The target is a DUF177 domain-containing protein from a Prevotellaceae bacterium.

Target sequence: MSNRDEFIVPLREAAQSDWVRDLSVDDAFFADSEQSEVLGGHLCVQVRVHRNAGDTYSIRFRGEGQVSVPCDRCLRPVQLPVAFDETVQVGYDDNDSADADLIVIPFSQVNFDVSWELMESLLLNLPTQRVHRRSECDADMLDRFSAEEDSADDEA

Starting minibinder sequence: PEEKQFEEDKREAQRKKMISLLQKRIKQYASEAKKSNSKRYKWYIKKNIKRLKRRLERILKKLQ

The predicted pose of the binder on its target:
Amino acid sequence: MSNRDEFIVPLREAAQSDWVRDLSVDDAFFADSEQSEVLGGHLCVQVRVHRNAGDTYSIRFRGEGQVSVPCDRCLRPVQLPVAFDETVQVGYDDNDSADADLIVIPFSQVNFDVSWELMESLLLNLPTQRVHRRSECDADMLDRFSAEEDSADDEA
Amino acid sequence: PEEKQFEEDKREAQRKKMISLLQKRIKQYASEAKKSNSKRYKWYIKKNIKRLKRRLERILKKLQ
């Protein structure tokens, strides 16, 4: 994943203030990922950081926008809405008894890359029905459905 | 009423896709740990692999 500064959350700086940032997720994000389900898109994501007791951090990100996926009916890309609201916990605790849901980073690391969590939340929240409206699908695909007895049996 | 069942079936399909992605990420972490000669870095990688495996187990339970 090509790292972009906008996906890097400065955890320690956030502890000093109410840290909020607006991020853009675009075609390059999807092209750089190793997933093959999403062809591209454009989303706005708001990231908010809150410091918890014991030097752990809650990172909440809310994303919404549009993605491009292959239409299940006509193979052409279709634009679909997507939204997510996810919170993760990050900390420096290297104690083995730490909460298994806590994302752990080294003591020397002051930043956290949220790229994976964004991709994960987006993929979990994709619409499962991925088709154009019927009138917007490729007319060639509709003709193909009608002509499934095509050239092999065309005697009329 | 039927919309809720249709929506739930779609969420189950999305969970299956997430299982595949989590398994791929665990494999990526394992590869990175093998390439590093830092004990501290390997420790953090293993801890995050454990977190991903636990999340994977939760998703698998929801498919039963």
């Amino acid at each position: 994943m090509s790292n972009r500064d906008e996906f890097i959350v400065p955890l320690r700086e956030a502890a000093q203030s109410d840290w909020v940032r607006d991020l853009s997720v675009d075609d390059a994000f999807f092209a750089d990922s190793e997933q093959s389900e999403v062809l591209g898109g454009h989303l706005c994501v708001q990231v908010r950081v809150h410091r918890n007791a014991g030097d752990t951090y809650s990172i909440r990100f809310r994303g919404e926008g549009q993605v491009s996926v292959p239409c299940d009916r006509c193979l052409r890309p279709v634009q679909l809405p997507v939204a997510f609201d996810e919170t993760v916990q990050v900390g420096y605790d290297d104690n083995d008894s730490a909460d298994a849901d806590l994302i752990v980073i080294p003591f020397s690391q002051v930043n956290f890359d949220v790229s994976w969590e964004l991709m994960e939340s987006l993929l979990l929240n994709l619409p499962t029905q991925r088709v154009h409206r019927r009138s917007e699908c490729d007319a060639d695909m509709l003709d193909r459905f009608s002509a499934e007895e095509d050239s092999a049996d065309d005697e009329a | 009423p039927e919309e809720k069942q249709f929506e739930e079936d779609k969420r189950e399909a999305q969970r299956k896709k997430m299982i595949s992605l989590l398994q791929k990420r665990i494999k990526q972490y394992a590869s990175e740990a093998k390439k590093s000669n830092s004990k501290r870095y390997k420790w953090y990688i293993k801890k995050n692999i454990k977190r991903l495996k636990r999340r994977l187990e939760r998703i698998l339970k929801k498919l039963q």

All structures and effects on binding here are computational predictions, not measurements.

Problem: Could R to H at position 25, with Y to V at position 44, give the binder a tighter hold on the target?

Solution: Yes, a much tighter hold is predicted. On the binder's first helix, H25 keeps the arginine's contact with target W116 and adds a hydrogen bond to target E120. On the second helix, the smaller V44 still lies against target V104, I105 and P106 and also meets D93. Binder Q28 gains a hydrogen bond to target W116, though binder K17 loses its salt bridge to target E37. Neither substitution can be credited alone. This variant becomes the parent, the design on which further substitutions are made.

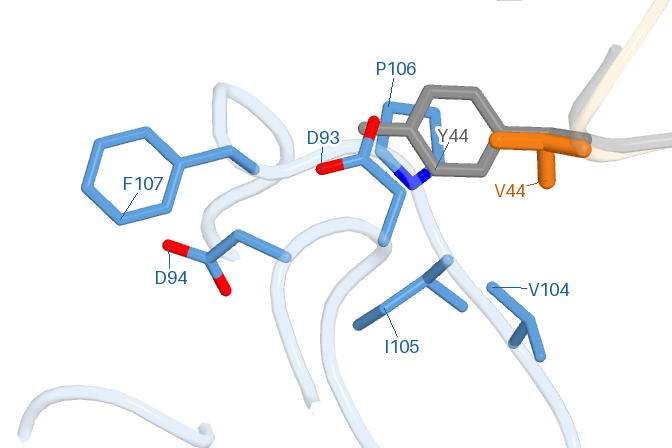
Y to V at position 44, with the old side chain gray, the new one orange and target residues, including D93, V104 and P106, blue. Only one of the repeated predictions is pictured each time, with dashes for its possible hydrogen bonds; some don't hold up in repeat predictions, and the text doesn't count them.

Problem: State whether N to Y at position 48 is favourable or unfavourable for binding.

Solution: Strongly unfavourable, by prediction. In the parent, N48 on the second helix hydrogen-bonds to the backbone of V104, in a target strand. The variant has no reliable bound structure, but a bulky ring probably cannot replace a short amide so close to the target's main chain.

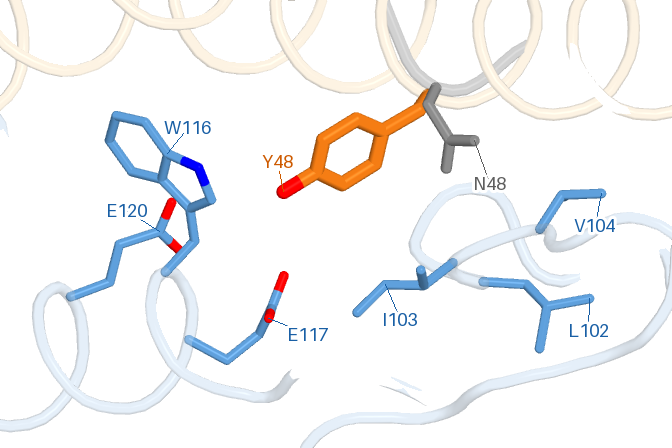
N to Y at position 48, overlaid on the parent's pose near target L102, I103 and V104.

Problem: Is binding better after M to W at position 18, L to Y at position 21 and V to K at position 44, or not?

Solution: It is not. Predicted binding is far worse, and the binder's placement becomes uncertain. The parent's M18 and L21 together cover target helix residues W116, M119, E120, L123 and L124, while its V44 rests on a largely nonpolar patch. Crowding by the rings or the lysine's charge could be responsible.

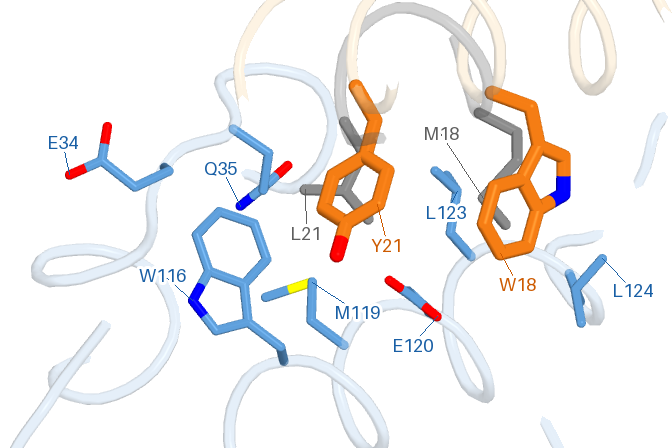
M to W at position 18 and L to Y at position 21, overlaid on the parent's pose near target W116, L123 and L124.

Problem: Does R to V at position 51 favour binding or disfavour it?

Solution: It heavily disfavours modelled binding. On the second helix, valine touches target D101 and I103 just as arginine does, so these contacts alone do not explain the drop. Removing a positive charge beside the acidic D101 may matter. Binder R54 also loses a hydrogen bond to the backbone of target A100, and binder W43 parts from target D93.

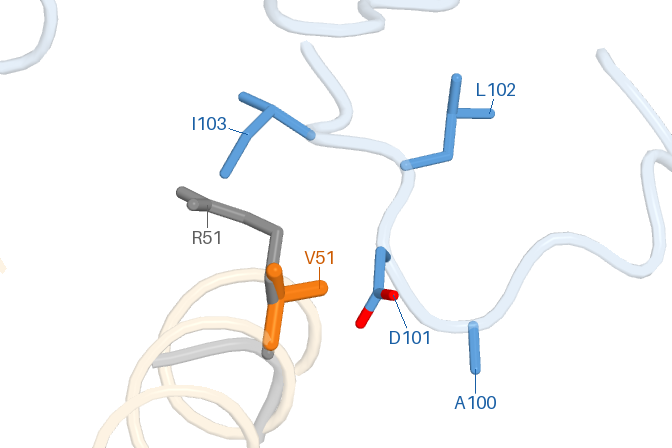
R to V at position 51, beside target D101 and I103.

Problem: Could K to N at position 24 cost the binder some of its grip on the target?

Solution: Yes, the predicted grip loosens. K24 reaches from the first helix to target loop residue E34 and hydrogen-bonds to its backbone. Asparagine, presumably too short to do this, only grazes target W116. Binder Q14 also loses its hydrogen bond to the backbone of target L123.

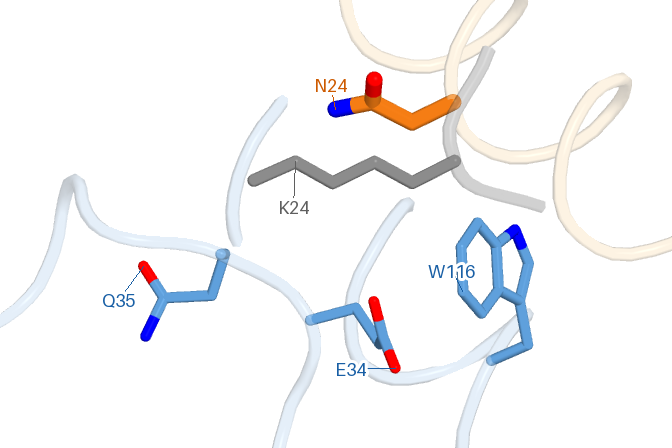
K to N at position 24, with target E34, Q35 and W116.

Problem: Does combining Q to M at position 28, N to F at position 48 and R to Y at position 55 reduce binding to the target?

Solution: Yes, it sharply reduces computed binding, leaving no trustworthy pose. In the parent, Q28 hydrogen-bonds to target W116, N48 bonds to the backbone of target V104, and R55 forms a salt bridge with target E120. Giving up these polar links is a plausible cause, though their separate shares are unknown.

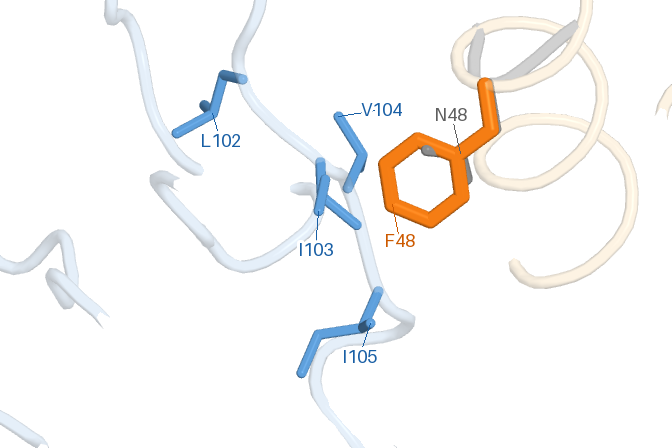
N to F at position 48, overlaid on the parent's pose near target I103 and V104.

Problem: Could L to E at position 21, with R to A at position 51, give the binder a tighter hold?

Solution: No, a far looser hold is expected, with no dependable bound structure. Glutamate puts a negative charge where binder L21 meets target W116, M119, L123 and the acidic E120. Alanine removes most of the side chain that lies against target D101 and I103. Either could do harm.

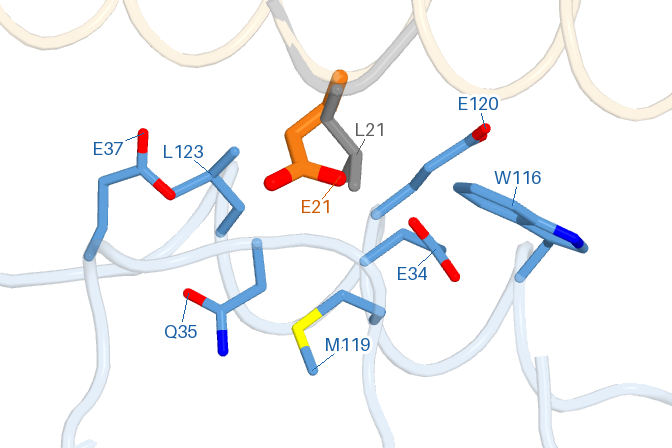
L to E at position 21, overlaid on the parent's pose near target W116, M119 and E120.

Problem: State whether L to N at position 22 is favourable or unfavourable for binding.

Solution: Favourable in the prediction, and this variant becomes the parent. L22, on the first helix, only brushes target E120, and N22 makes no stable target contact, so the benefit seems indirect. Binder K17 regains its salt bridge to target E37, binder K24 meets target W116 and binder R55 settles against target E120, although binder H25 loses its hydrogen bond there.

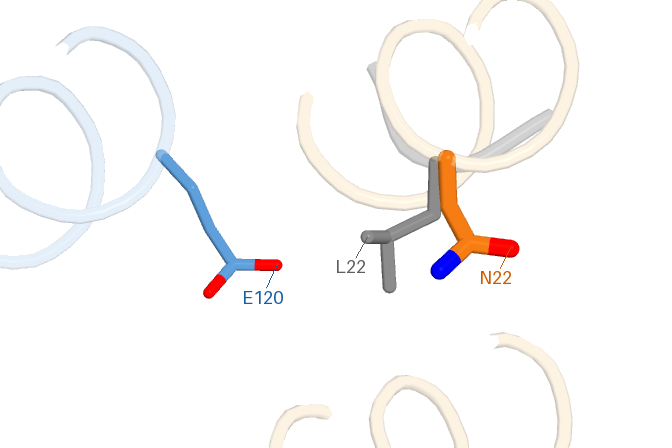
L to N at position 22, near target E120.

Problem: Is binding better after Q to L at position 14, L to F at position 21 and K to I at position 24, or not?

Solution: Not better; predicted binding is about unchanged, so the parent stays. Binder position 14 gives up hydrogen bonds to target R130 and the L123 backbone. Binder I24 still touches target E34 and W116 but lacks the lysine's backbone bond. Binder F21 keeps the leucine's contacts and adds target L123, so extra nonpolar packing may offset the lost bonds.

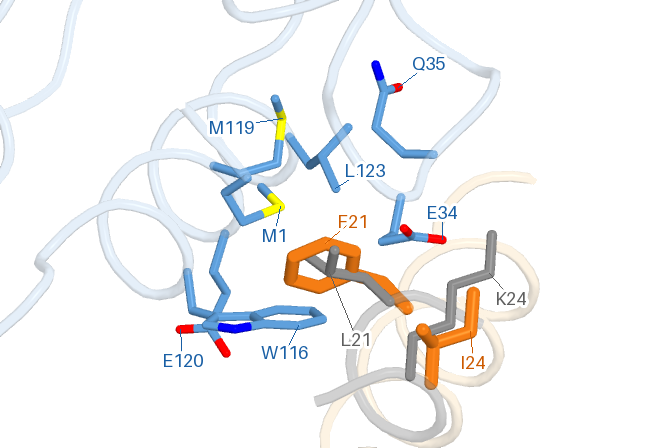
L to F at position 21 and K to I at position 24, with target E34, W116, M119 and L123.

Problem: Does combining K to Y at position 17, V to F at position 44 and R to Y at position 51 favour binding or disfavour it?

Solution: It disfavours predicted binding. Binder Y17 trades a salt bridge with target E37 for a hydrogen bond to the backbone of target S36. Binder F44 and Y51 add contacts with target P106 and L102, respectively, while binder K24 swaps its backbone bond to target E34 for a salt bridge. The added packing may not repay the loss of two positive charges facing an acidic surface.

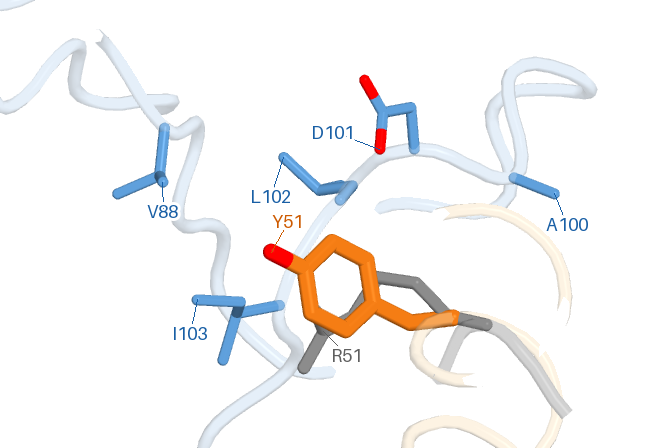
R to Y at position 51, beside target D101, L102 and I103.

Problem: Could E to V at position 3, L to T at position 21 and H to M at position 25 cost the binder some of its grip?

Solution: Yes, the modelled grip loosens greatly, and no convincing pose emerges. The parent's E3 has no lasting target contact, whereas its L21 and H25 both lean on target W116. Disturbed packing around that tryptophan is the likelier explanation, since threonine is smaller and more polar than leucine and methionine lacks histidine's ring.

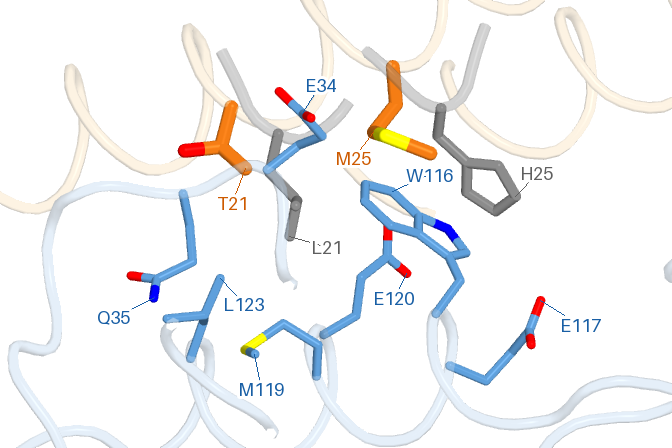
L to T at position 21 and H to M at position 25, overlaid on the parent's pose near target W116, M119 and E120.

Problem: Does combining Q to F at position 14, Y to V at position 41 and R to D at position 58 reduce binding?

Solution: No, it increases predicted binding, and all three substitutions pass into the new parent. Binder F14 replaces the glutamine's hydrogen bonds with packing against target E37, L123 and R130, and binder L21 gains target E34 and Q35. On the second helix, V41 loses the tyrosine's contact with target P106, and D58 turns a salt bridge with target D101 into a pairing of like charges. The ring may outweigh these apparent costs, but no variant tests it alone.

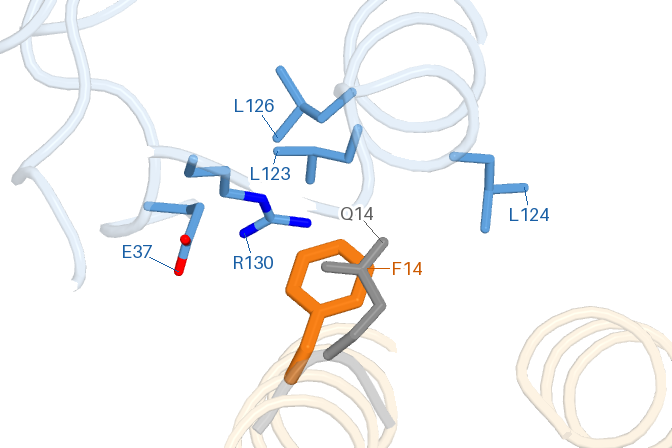
Q to F at position 14, with target E37, L123 and R130.

Problem: Could K to Y at position 17, with M to A at position 18, give the binder a tighter hold?

Solution: No, the computed hold is much looser, and the binder cannot be placed reliably. Tyrosine cannot keep the salt bridge from binder K17 to target E37, and alanine is probably too small to cover target L123 and L124 as binder M18 does. Both losses may contribute.

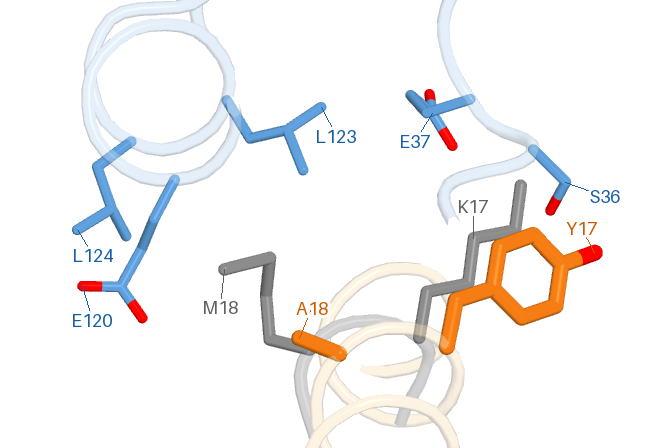
K to Y at position 17 and M to A at position 18, overlaid on the parent's pose near target E37, L123 and L124.

Problem: State whether combining V to F at position 44, N to H at position 48 and R to K at position 55 is favourable or unfavourable for binding.

Solution: Very unfavourable, as modelled, with the pose left uncertain. Lysine keeps the charge that binder R55 offers target E120, while phenylalanine adds bulk beside target V104. Suspicion falls on losing binder N48 and its bond to the V104 backbone, since every variant with a ring there fares badly, though histidine is not tested alone.

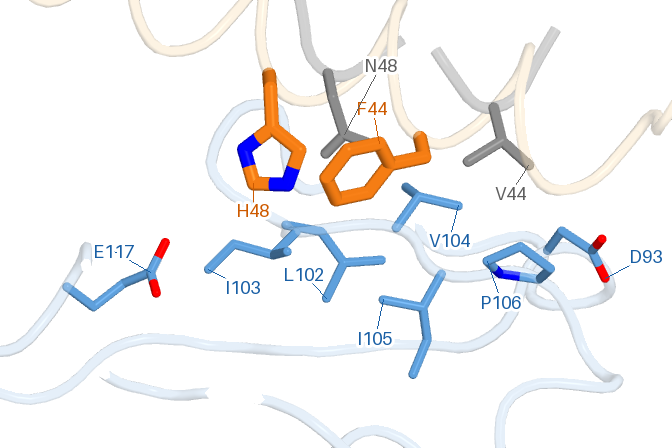
V to F at position 44 and N to H at position 48, overlaid on the parent's pose near target D93, V104 and P106.

Problem: Is binding better after R to K at position 40, K to L at position 47 and I to W at position 59, or not?

Solution: It is not; predicted binding is much worse. Along the second helix, K40 keeps the salt bridge to target D93, W59 keeps contact with target E120 and L124, and L47 nearly loses the lysine's contact with target V104. Binder F14 leaves target L123, and binder K24 loses its bond to the backbone of target E34. The large tryptophan might shift the binder, but the cause is unclear.

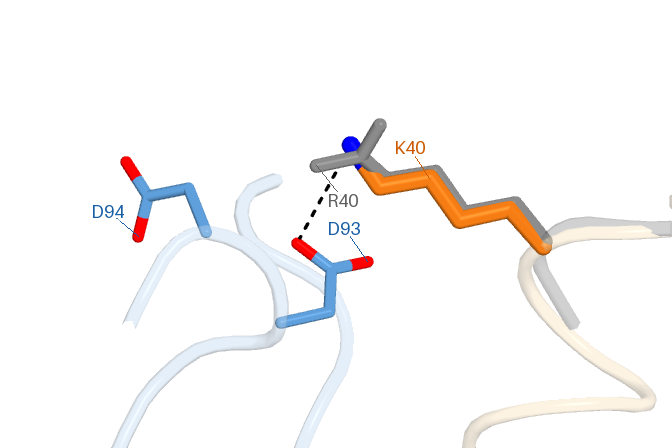
R to K at position 40, beside target D93 and D94.

Problem: Does combining E to S at position 7, R to L at position 51 and R to F at position 54 favour binding or disfavour it?

Solution: It strongly disfavours predicted binding, and no credible pose remains. The parent's E7 only skims target Q129, but its R51 and R54 lie along target A100 to I103. Removing both arginines near the acidic D101 of the target is the more likely cause.

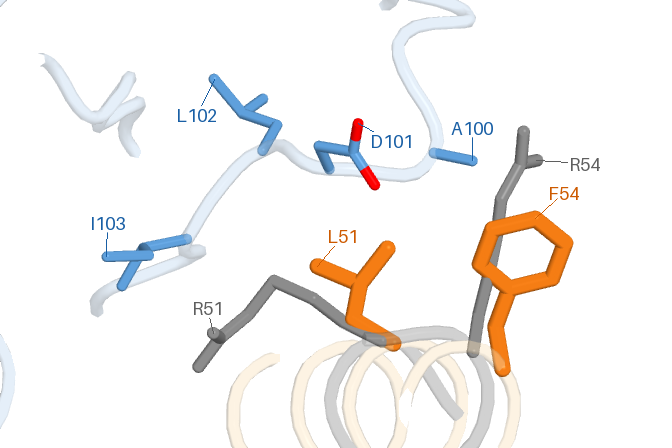
R to L at position 51 and R to F at position 54, overlaid on the parent's pose near target A100 to I103.

The best design is the last parent, which carries F14, N22, H25, V41, V44 and D58. It is predicted to bind far better than the start, with a confidently modelled interface.

Final sequence: PEEKQFEEDKREAFRKKMISLNQKHIKQYASEAKKSNSKRVKWVIKKNIKRLKRRLEDILKKLQ

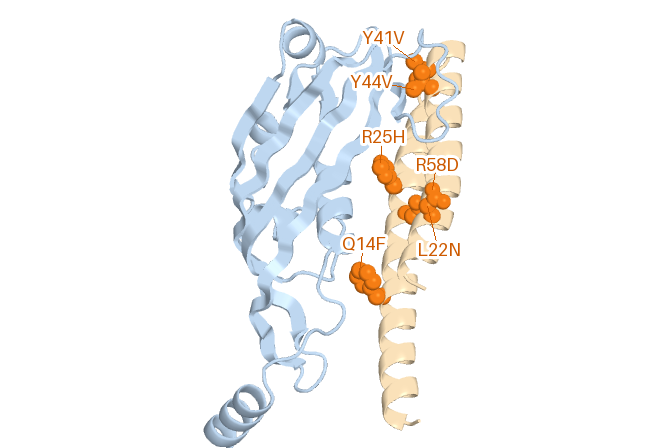
The final complex, with the target pale blue, the binder pale orange and side chains that differ from the start as orange spheres.

On the binder's first helix, the predictions favour a mostly nonpolar face over target W116, M119, L123 and L124, supplied by F14, M18, L21 and H25. Phenylalanine at position 21 is tolerated in one combination. Beside this face, they favour long lysines at positions 17 and 24, reaching target E37 and the E34 backbone, and asparagine over leucine at position 22.

On the second helix, they favour a compact V44 and the short amide of N48 against the target strand at V104, with R51 beside target D101. Binder R40 and R55 add salt bridges to target D93 and E120, although D58 shows that not every such bridge must be kept.

The clearest things to avoid, each predicted to weaken binding by itself, are tyrosine at position 48, valine at position 51 and asparagine at position 24. Combined substitutions also caution against other rings at 48, polar residues at 21, large size changes at 18 and loss of positive charge at 17 or 51.